This is the target, a helix-turn-helix domain protein from Actinomycetes: MDTRITPAVVPERHLYRIPEAIRLLSMSRSVIYEQIRAGRLATVKQGRTRLVPAIAINQYVELLMSESGGSYGEAA
This is the starting binder, a nanobody numbered sequentially along its chain: QVQLVESGGGLVQAGGSLRLSCAASGYTDSIKLYGWFRQAPGKEREGVAAMLTAFDYPLYADSVKGRFTISRDKGKNTVYLQMDSLKPEDTATYYCAATPSSLSSGRLFHWGQGTQVTVSS

Structure prediction before any mutation:
């Protein structure tokens, strides 16, 4: 069975804290906030805490893959 | 510099299985994302599966979720795509790709040459 996340560092969750998302995406803190400000990485607020939904991680990676030559810009 | 070599493609009956391999060489420690893409003749190339390398976090397109599994052997610098319950619509050339630089940059994928998968009905 392949896991979505190795259990040692970042557990599987519906919502991730910013430090967890930084580690998962291998980004600096300043870069992740740039992507949030640009609307490329979605977040939600729970009280004062900014959280990254798991679906937002998925959508962000899909966006990167599309920009790098997936279905982006290629017509049959 | 990163080089990617796919293998494991072939002809298989519907319902069958194949495992694709992507051997990575060069500056592989910098790779942040591996991706599997496919393109059938006359169709757009589409992302199929991806792995964020920090924690081997897998992602899948809805069309393959539950049937395909991405995994990695760090010791061999090899990424796999296990394809089960194959359907004729999975017929395509499959490409391995990697981003050895920042994820926030645009077209930063290094690409393999592709391997053909043909699923007969």
């Amino acid at each position: 069975m392949d896991t979505r996340i190795t259990p040692a560092v970042v557990p599987e969750r519906h919502l991730y804290r910013i430090p967890e998302a930084i580690r998962l995406l291998s980004m600096s803190r300043s870069v992740i906030y740039e992507q949030i400000r640009a609307g490329r990485l979605a977040t939600v607020k729970q009280g004062r805490t900014r959280l990254v939904p798991a679906i937002a991680i998925n959508q962000y990676v899909e966006l990167l893959m599309s920009e790098s030559g997936g279905s982006y810009g290629e017509a049959a | 510099q990163v080089q990617l070599v796919e293998s494991g493609g072939g002809l298989v009956q519907a319902g069958g299985s194949l495992r694709l391999s992507c051997a990575a060489s060069g500056y592989t420690d910098s790779i942040k994302l591996y991706g599997w893409f496919r393109q059938a003749p006359g169709k757009e190339r589409e992302g199929v599966a991806a792995m964020l390398t920090a924690f081997d976090y897998p992602l899948y397109a809805d069309s393959v979720k539950g049937r395909f599994t991405i995994s990695r052997d760090k010791g061999k610098n090899t990424v796999y795509l296990q394809m089960d319950s194959l359907k004729p619509e999975d017929t395509a050339t499959y490409y391995c790709a990697a981003t050895p630089s920042s994820l926030s940059s645009g077209r930063l994928f290094h690409w393999g040459q592709g391997t053909q998968v043909t699923v007969s009905s």

Helix-turn-helix domains are small helical folds best known for binding DNA. The site considered here is mostly helical and largely greasy. Leu24, Leu25, Ile57, Val61, Leu64 and Met65 of the target supply its hydrophobic surface, while Arg23, Gln35, Asn58, Ser68 and Gly69 add polar and backbone features around it.

The starting nanobody meets this surface mainly through its second and third CDR loops. In CDR2, Ala50 packs against Met65, Leu52 against Leu25 and Val61, Phe55 against Arg23 and Leu24, Tyr57 against Leu24 and Ile57, and Leu59 against Asn58 and Val61. In CDR3, Leu103 sits against Leu25 and Leu64, and Phe109 against Met65 and Ser68. Framework Arg45 hydrogen-bonds to the backbone of Gly69.

Every structure and every binding outcome described here is computed, and none has been tested at the bench. Each mutation is made on the template, meaning the best design so far.

## Tyrosine 57 to phenylalanine

In CDR2, the mutation of tyrosine 57 to phenylalanine comes out behind the starting design in the prediction, so the template is unchanged. Tyr57 rests on the target's Leu24 and Ile57. Phenylalanine keeps the ring and loses only the hydroxyl, yet the model no longer settles on a reliable arrangement, so its contacts cannot be read. The polar end of the tyrosine may matter here as well as its ring.

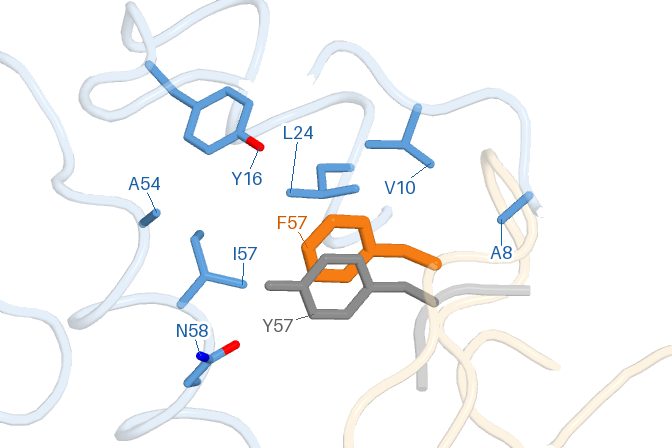
Close-up of tyrosine 57 to phenylalanine, old side chain gray and new one orange, with target residues including Tyr16, Leu24, Ile57 and Asn58 in blue. The close-ups each come from a single predicted structure, whose polar contacts are dashed; the text follows the consensus of the predictions, so the two can differ.

## Glycine 106 to phenylalanine

Glycine 106 to phenylalanine, in CDR3, is predicted to be tolerated: the design ranks level with the template, which stays as it is. Gly106 has no lasting contact with the target, whereas Phe106 packs against Leu64. The pose shifts, however, and Arg45 loses its hydrogen bond to the Gly69 backbone while Phe109 loses Met65 and Ser68. The new hydrophobic contact is probably offset by those losses.

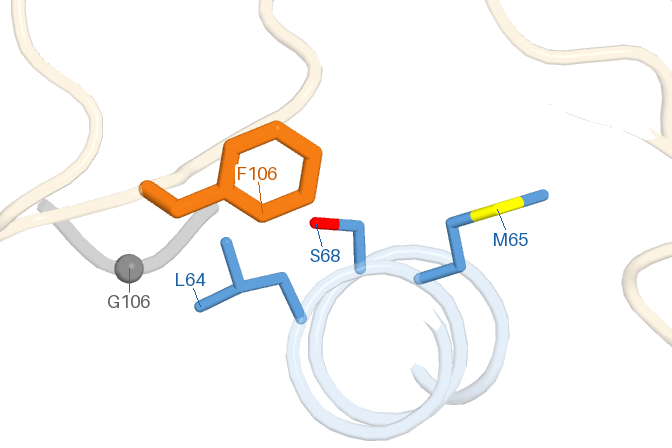
Close-up of glycine 106 to phenylalanine, with the old binder laid onto the new pose and the target's Leu64, Met65 and Ser68 shown.

## Leucine 59 to lysine

Leucine 59 to lysine underperforms in silico, and leucine is kept. At the end of CDR2, Leu59 packs against the target's Asn58 and Val61. With lysine there, the model gives no dependable placement, so no replacement contacts can be named. A likely reason is that a charged side chain is a poor substitute for a hydrophobic one beside Val61.

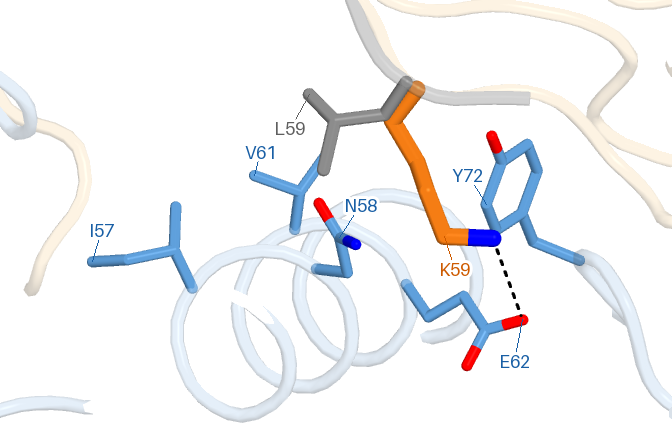
Close-up of leucine 59 to lysine, with target residues including Asn58, Val61 and Glu62.

## Phenylalanine 55 to glycine

Removing the side chain at CDR2 position 55, by mutating phenylalanine to glycine, makes next to no difference to predicted binding. The template carries on with Phe55. That ring packs against the target's Arg23 and Leu24, and Gly55 holds no lasting contact with either. The pose also shifts. The phenylalanine therefore appears to contribute little, despite the two contacts it makes.

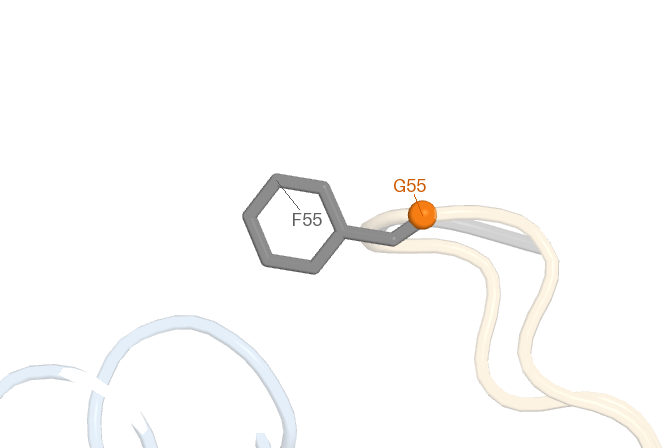
Close-up of phenylalanine 55 to glycine, with the old binder laid onto the new pose; no target residue is close enough to be drawn.

## Tyrosine 57 to glutamate

Back at position 57, tyrosine to glutamate is predicted to be damaging, and the template keeps its tyrosine. The aromatic ring against Leu24 and Ile57 gives way to a shorter, negatively charged side chain, and the modeled pose becomes too uncertain to interpret. Charge probably sits badly against these two hydrophobic target residues.

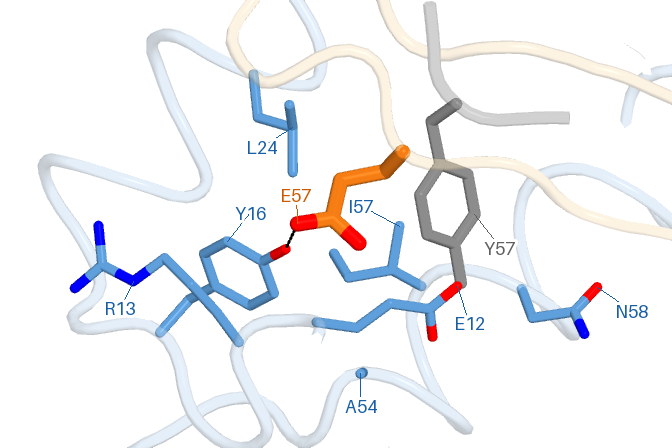
Close-up of tyrosine 57 to glutamate, with target residues including Glu12, Tyr16, Leu24, Ile57 and Asn58.

## Leucine 103 to phenylalanine

In CDR3, leucine 103 to phenylalanine comes out about even with the template, which is retained. Leu103 packs against the target's Leu25 and Leu64. Phe103 keeps both and adds Ser26, Met27 and Tyr60, but the pose shifts and Arg45 gives up its hydrogen bond to the Gly69 backbone. The broader aromatic contact may simply be paid for by that loss.

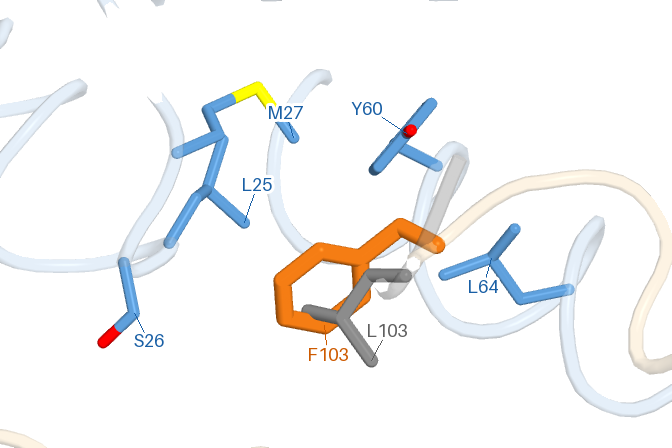
Close-up of leucine 103 to phenylalanine, with the target's Leu25, Ser26, Met27, Tyr60 and Leu64.

## Glycine 35 to asparagine

Glycine 35 to asparagine is predicted to be severely damaging, and the template does not take it up. Gly35, in CDR1, has only a marginal contact with the target's Met65. Once asparagine is introduced, the model cannot place the binder reliably. So little contact is at stake that the loss more likely reflects a lack of room for a side chain at this point.

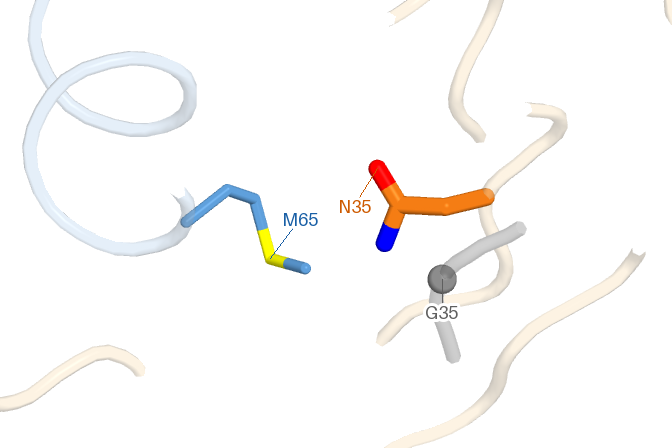
Close-up of glycine 35 to asparagine, with the target's Met65.

## Phenylalanine 55 to glutamate

Phenylalanine 55 to glutamate outperforms the template in silico and becomes part of it. Where Phe55 packs against Arg23 and Leu24, Glu55 forms a salt bridge with Arg23 and still packs against Leu24. The pose shifts, and Phe109 loses its contact with Met65. The pairing of opposite charges with Arg23 is the likeliest source of the gain, since glycine at this position changes little.

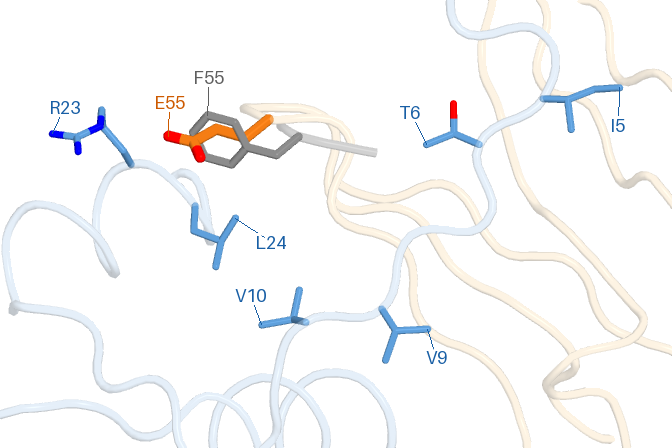
Close-up of phenylalanine 55 to glutamate, with target residues including Val10, Arg23 and Leu24.

## Tyrosine 57 to tryptophan

With Glu55 in place, tyrosine 57 to tryptophan comes out ahead in the prediction and is carried forward. In this template Tyr57 packs against the target's Val10, Tyr16, Leu24 and Ile57 and hydrogen-bonds to Asn58. Trp57 keeps that hydrogen bond and most of the packing, exchanging Val10 for Ala54. The pose shifts: the backbone of Gly106 gains a hydrogen bond to Ser68, and Leu52 loses Leu24. A larger aromatic side chain that can still hydrogen-bond seems well suited to this spot.

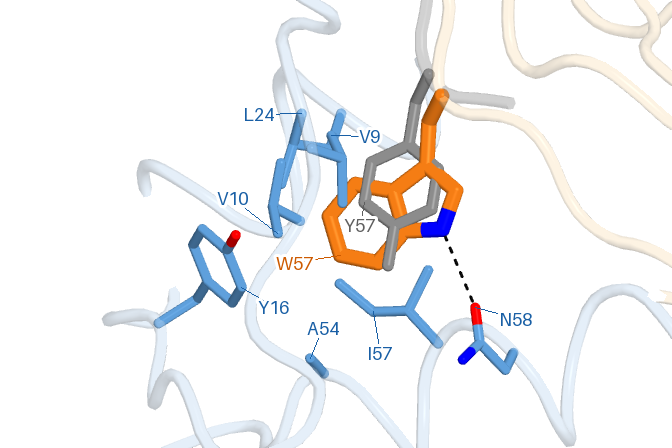
Close-up of tyrosine 57 to tryptophan, with target residues including Tyr16, Leu24, Ala54, Ile57 and Asn58.

## Leucine 52 to phenylalanine

Leucine 52 to phenylalanine falls far behind in the prediction, and the template holds on to leucine. Leu52 lies in CDR2 against the target's Leu25 and Val61. Phenylalanine is also hydrophobic, yet with it the model finds no trustworthy pose. Since the greasy character is preserved, the bulkier, more rigid ring is the probable problem.

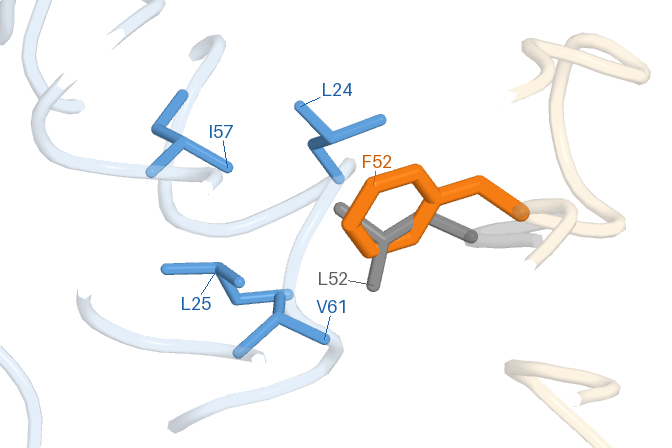
Close-up of leucine 52 to phenylalanine, with the target's Leu24, Leu25, Ile57 and Val61.

## Leucine 108 to phenylalanine

Leucine 108 to phenylalanine, in CDR3, is predicted to be neutral, so the template stands. Leu108 has no lasting contact with the target, while Phe108 packs against Met65 and Ser68. In the shifted pose Arg45 gains a hydrogen bond to the Ser68 backbone, but Phe37 loses Gly69 and Trp111 loses the target's Tyr72. Gains and losses plausibly cancel.

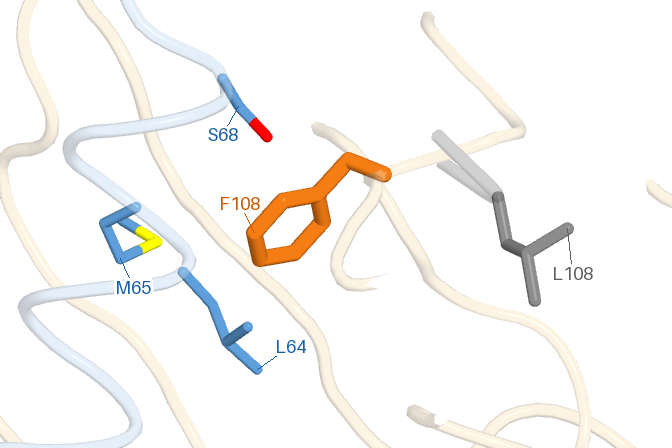
Close-up of leucine 108 to phenylalanine, with the old binder laid onto the new pose and the target's Leu64, Met65 and Ser68 shown.

## Alanine 50 to aspartate

A large predicted loss follows from mutating alanine 50 to aspartate, and the template keeps alanine. Ala50 is a small CDR2 residue packed against the target's Met65. Aspartate leaves the model without a reliable pose. Placing a larger, negatively charged side chain next to hydrophobic Met65 is probably unfavorable.

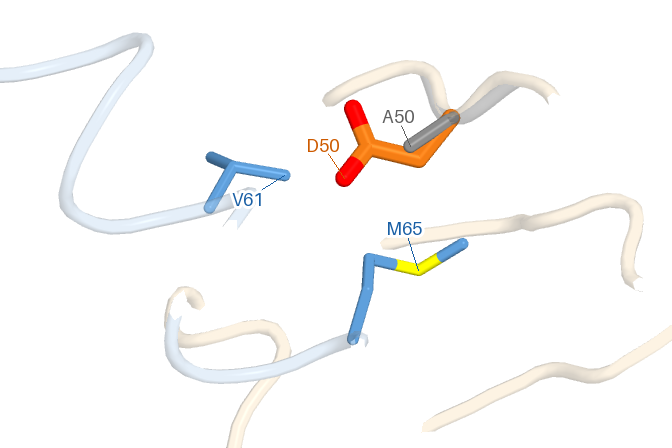
Close-up of alanine 50 to aspartate, with the variant laid onto the earlier design's pose and the target's Val61 and Met65 shown.

## Glycine 35 to glutamate

Glycine 35 to glutamate also underperforms in silico, and the template retains its glycine. This time the model does show contacts: Glu35 hydrogen-bonds to the target's His14 and packs against it, where Gly35 only grazes Met65. The binder, however, now sits in a different pose. The new contacts evidently do not make up for the change, perhaps because this position has no space for a side chain in the original arrangement.

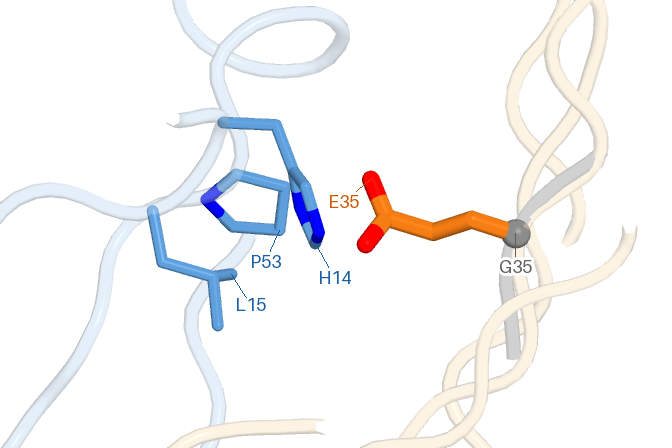
Close-up of glycine 35 to glutamate, with the old binder laid onto the new pose and the target's His14, Leu15 and Pro53 shown.

## Tryptophan 57 to arginine

Tryptophan 57 to arginine is predicted to be highly damaging, so tryptophan remains in the template. Arg57 is not short of contacts. It hydrogen-bonds to the target's Tyr16, Asn58 and the backbone of Ala54, and packs against Tyr16 and Ile57. It does lose the packing against Leu24, while elsewhere Arg45 gains Gly69 and Leu52 gains Leu24. Polar contacts do not seem able to replace the aromatic surface here.

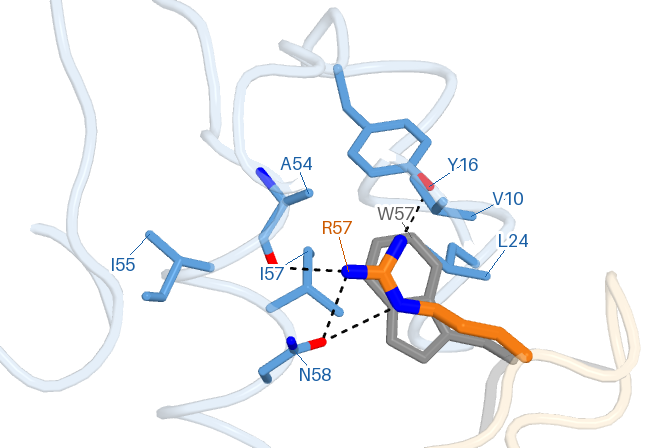
Close-up of tryptophan 57 to arginine, with target residues including Tyr16, Leu24, Ala54, Ile57 and Asn58.

## Leucine 59 to tryptophan

Leucine 59 to tryptophan outperforms the template in the prediction and replaces it. Leu59 packs against the target's Asn58, Val61 and Glu62, and Trp59 keeps all three while reaching Met65. Around it, Glu44 packs against Gly70, and Arg45 gains a side-chain hydrogen bond to the Ser68 backbone and a backbone-to-backbone one with Gly70. Trp111 loses Tyr72. The larger hydrophobic surface probably helps, though its share cannot be separated from the changes around Arg45.

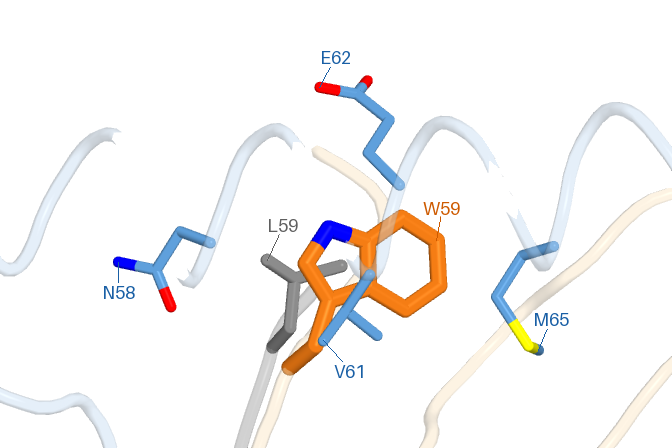
Close-up of leucine 59 to tryptophan, with the target's Asn58, Val61, Glu62 and Met65.

## Proline 58 to isoleucine

Between the two tryptophans, proline 58 to isoleucine comes out behind in the prediction, and the template keeps proline. Pro58 lies at the margin of contact with the target's Ala8, Val9, Val10 and Asn58. Ile58 packs more firmly against Ala8, but Leu52 loses Leu25. That lost contact may contribute, though the contacts alone do not settle the matter.

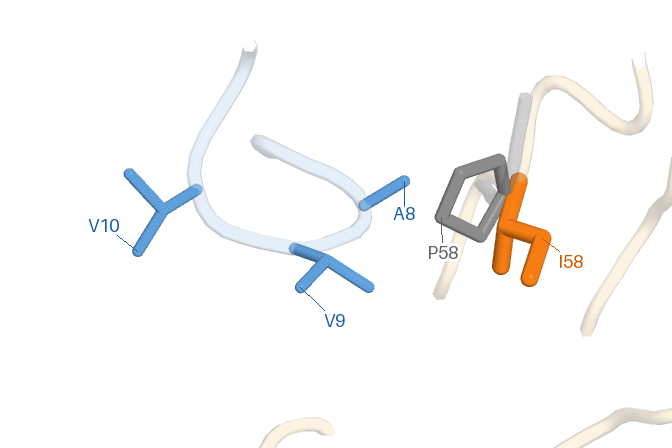
Close-up of proline 58 to isoleucine, with the target's Ala8, Val9 and Val10.

## Alanine 50 to isoleucine

Alanine 50 to isoleucine is predicted to be strongly damaging, and the template is left alone. Ile50 keeps Met65 and adds Val61, so its own contacts look better than alanine's. But the pose shifts: Phe37 loses Ser68, Glu44 loses Gly70, and Arg45 loses its hydrogen bond to the Ser68 backbone, while Leu52 gains Leu24 and Trp111 regains Tyr72. The extra bulk probably pushes the framework side of the interface out of place.

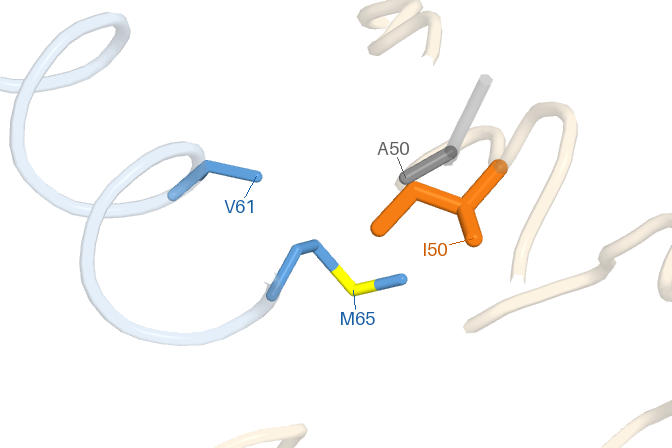
Close-up of alanine 50 to isoleucine, with the target's Val61 and Met65.

## Serine 104 to asparagine

Serine 104 to asparagine, in CDR3, is predicted to be tolerated without benefit, and serine stays. Ser104 only skims the target's Val31, Gln35, Arg40 and Tyr60, while Asn104 packs against Val31. One polar side chain replaces another of modest size at the fringe of the interface, which fits the small effect.

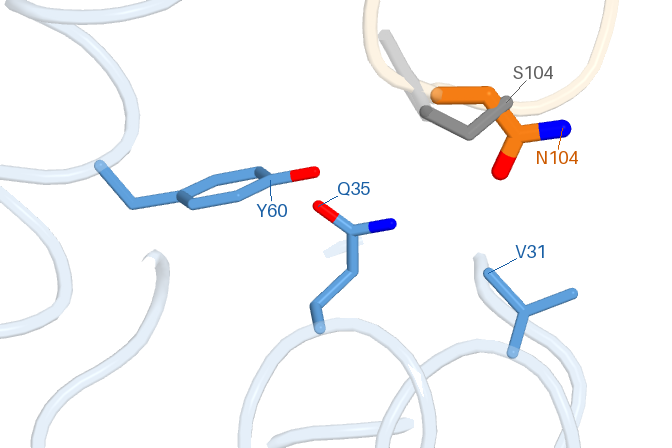
Close-up of serine 104 to asparagine, with the target's Val31, Gln35 and Tyr60.

## The best design

The overall best design carries glutamate 55, tryptophan 57 and tryptophan 59, and is predicted to bind far better than the starting nanobody. Its sequence is: QVQLVESGGGLVQAGGSLRLSCAASGYTDSIKLYGWFRQAPGKEREGVAAMLTAEDWPWYADSVKGRFTISRDKGKNTVYLQMDSLKPEDTATYYCAATPSSLSSGRLFHWGQGTQVTVSS

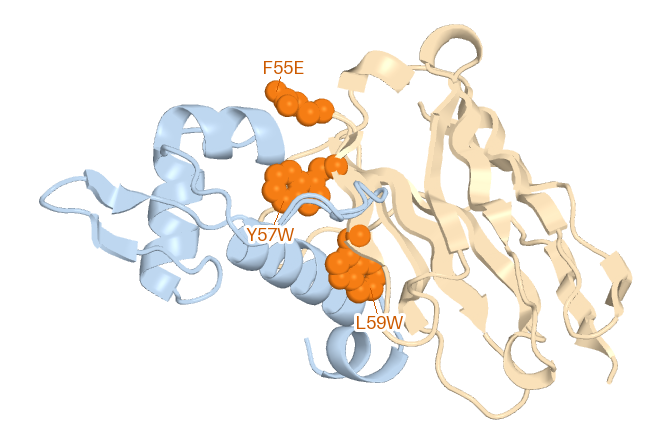
The whole complex, target in pale blue and binder in pale orange, with the side chains that differ from the starting design as orange spheres.

## What this target wants from a binder

The predictions favor a CDR2 that lays hydrophobic and aromatic surface along the target's helices. Position 57 is the most thoroughly explored. It wants a large aromatic side chain that can also hydrogen-bond, and tryptophan does best, against Tyr16, Leu24, Ala54 and Ile57, with a hydrogen bond to Asn58. Phenylalanine, glutamate and arginine all fall behind there. Position 59 favors a broad hydrophobic side chain over Asn58, Val61 and Met65: tryptophan is preferred to leucine, and lysine is disfavored. Tryptophan 59 was tried only with Glu55 and Trp57 present, so its value in other backgrounds is open.

Position 55 suits a negative charge near Arg23. The salt bridge seen when glutamate is introduced is not among the contacts of the best design, where Glu55 packs against Leu24, so that explanation remains tentative.

Other positions call for restraint. Position 50 should stay small, as both aspartate and isoleucine are predicted to be very costly. Position 35 should remain glycine, position 52 favors leucine over phenylalanine, and position 58 favors proline over isoleucine. In CDR3, position 103 accepts leucine or phenylalanine against Leu25 and Leu64, while the changes tried at 104, 106 and 108 bring new contacts but no predicted gain.

Arg45 repeatedly hydrogen-bonds to the backbone around Ser68 and Gly69, and Phe37 and Phe109 pack nearby. None of the three was mutated, so their importance is inferred only from the models. The same goes for Glu44, which sits close to the target's like-charged Glu74 and might be worth revisiting. Above all, the predictions advise against judging a mutation by its new contacts alone: several designs gain them at the mutated residue and still fall behind, often as the rest of the interface shifts.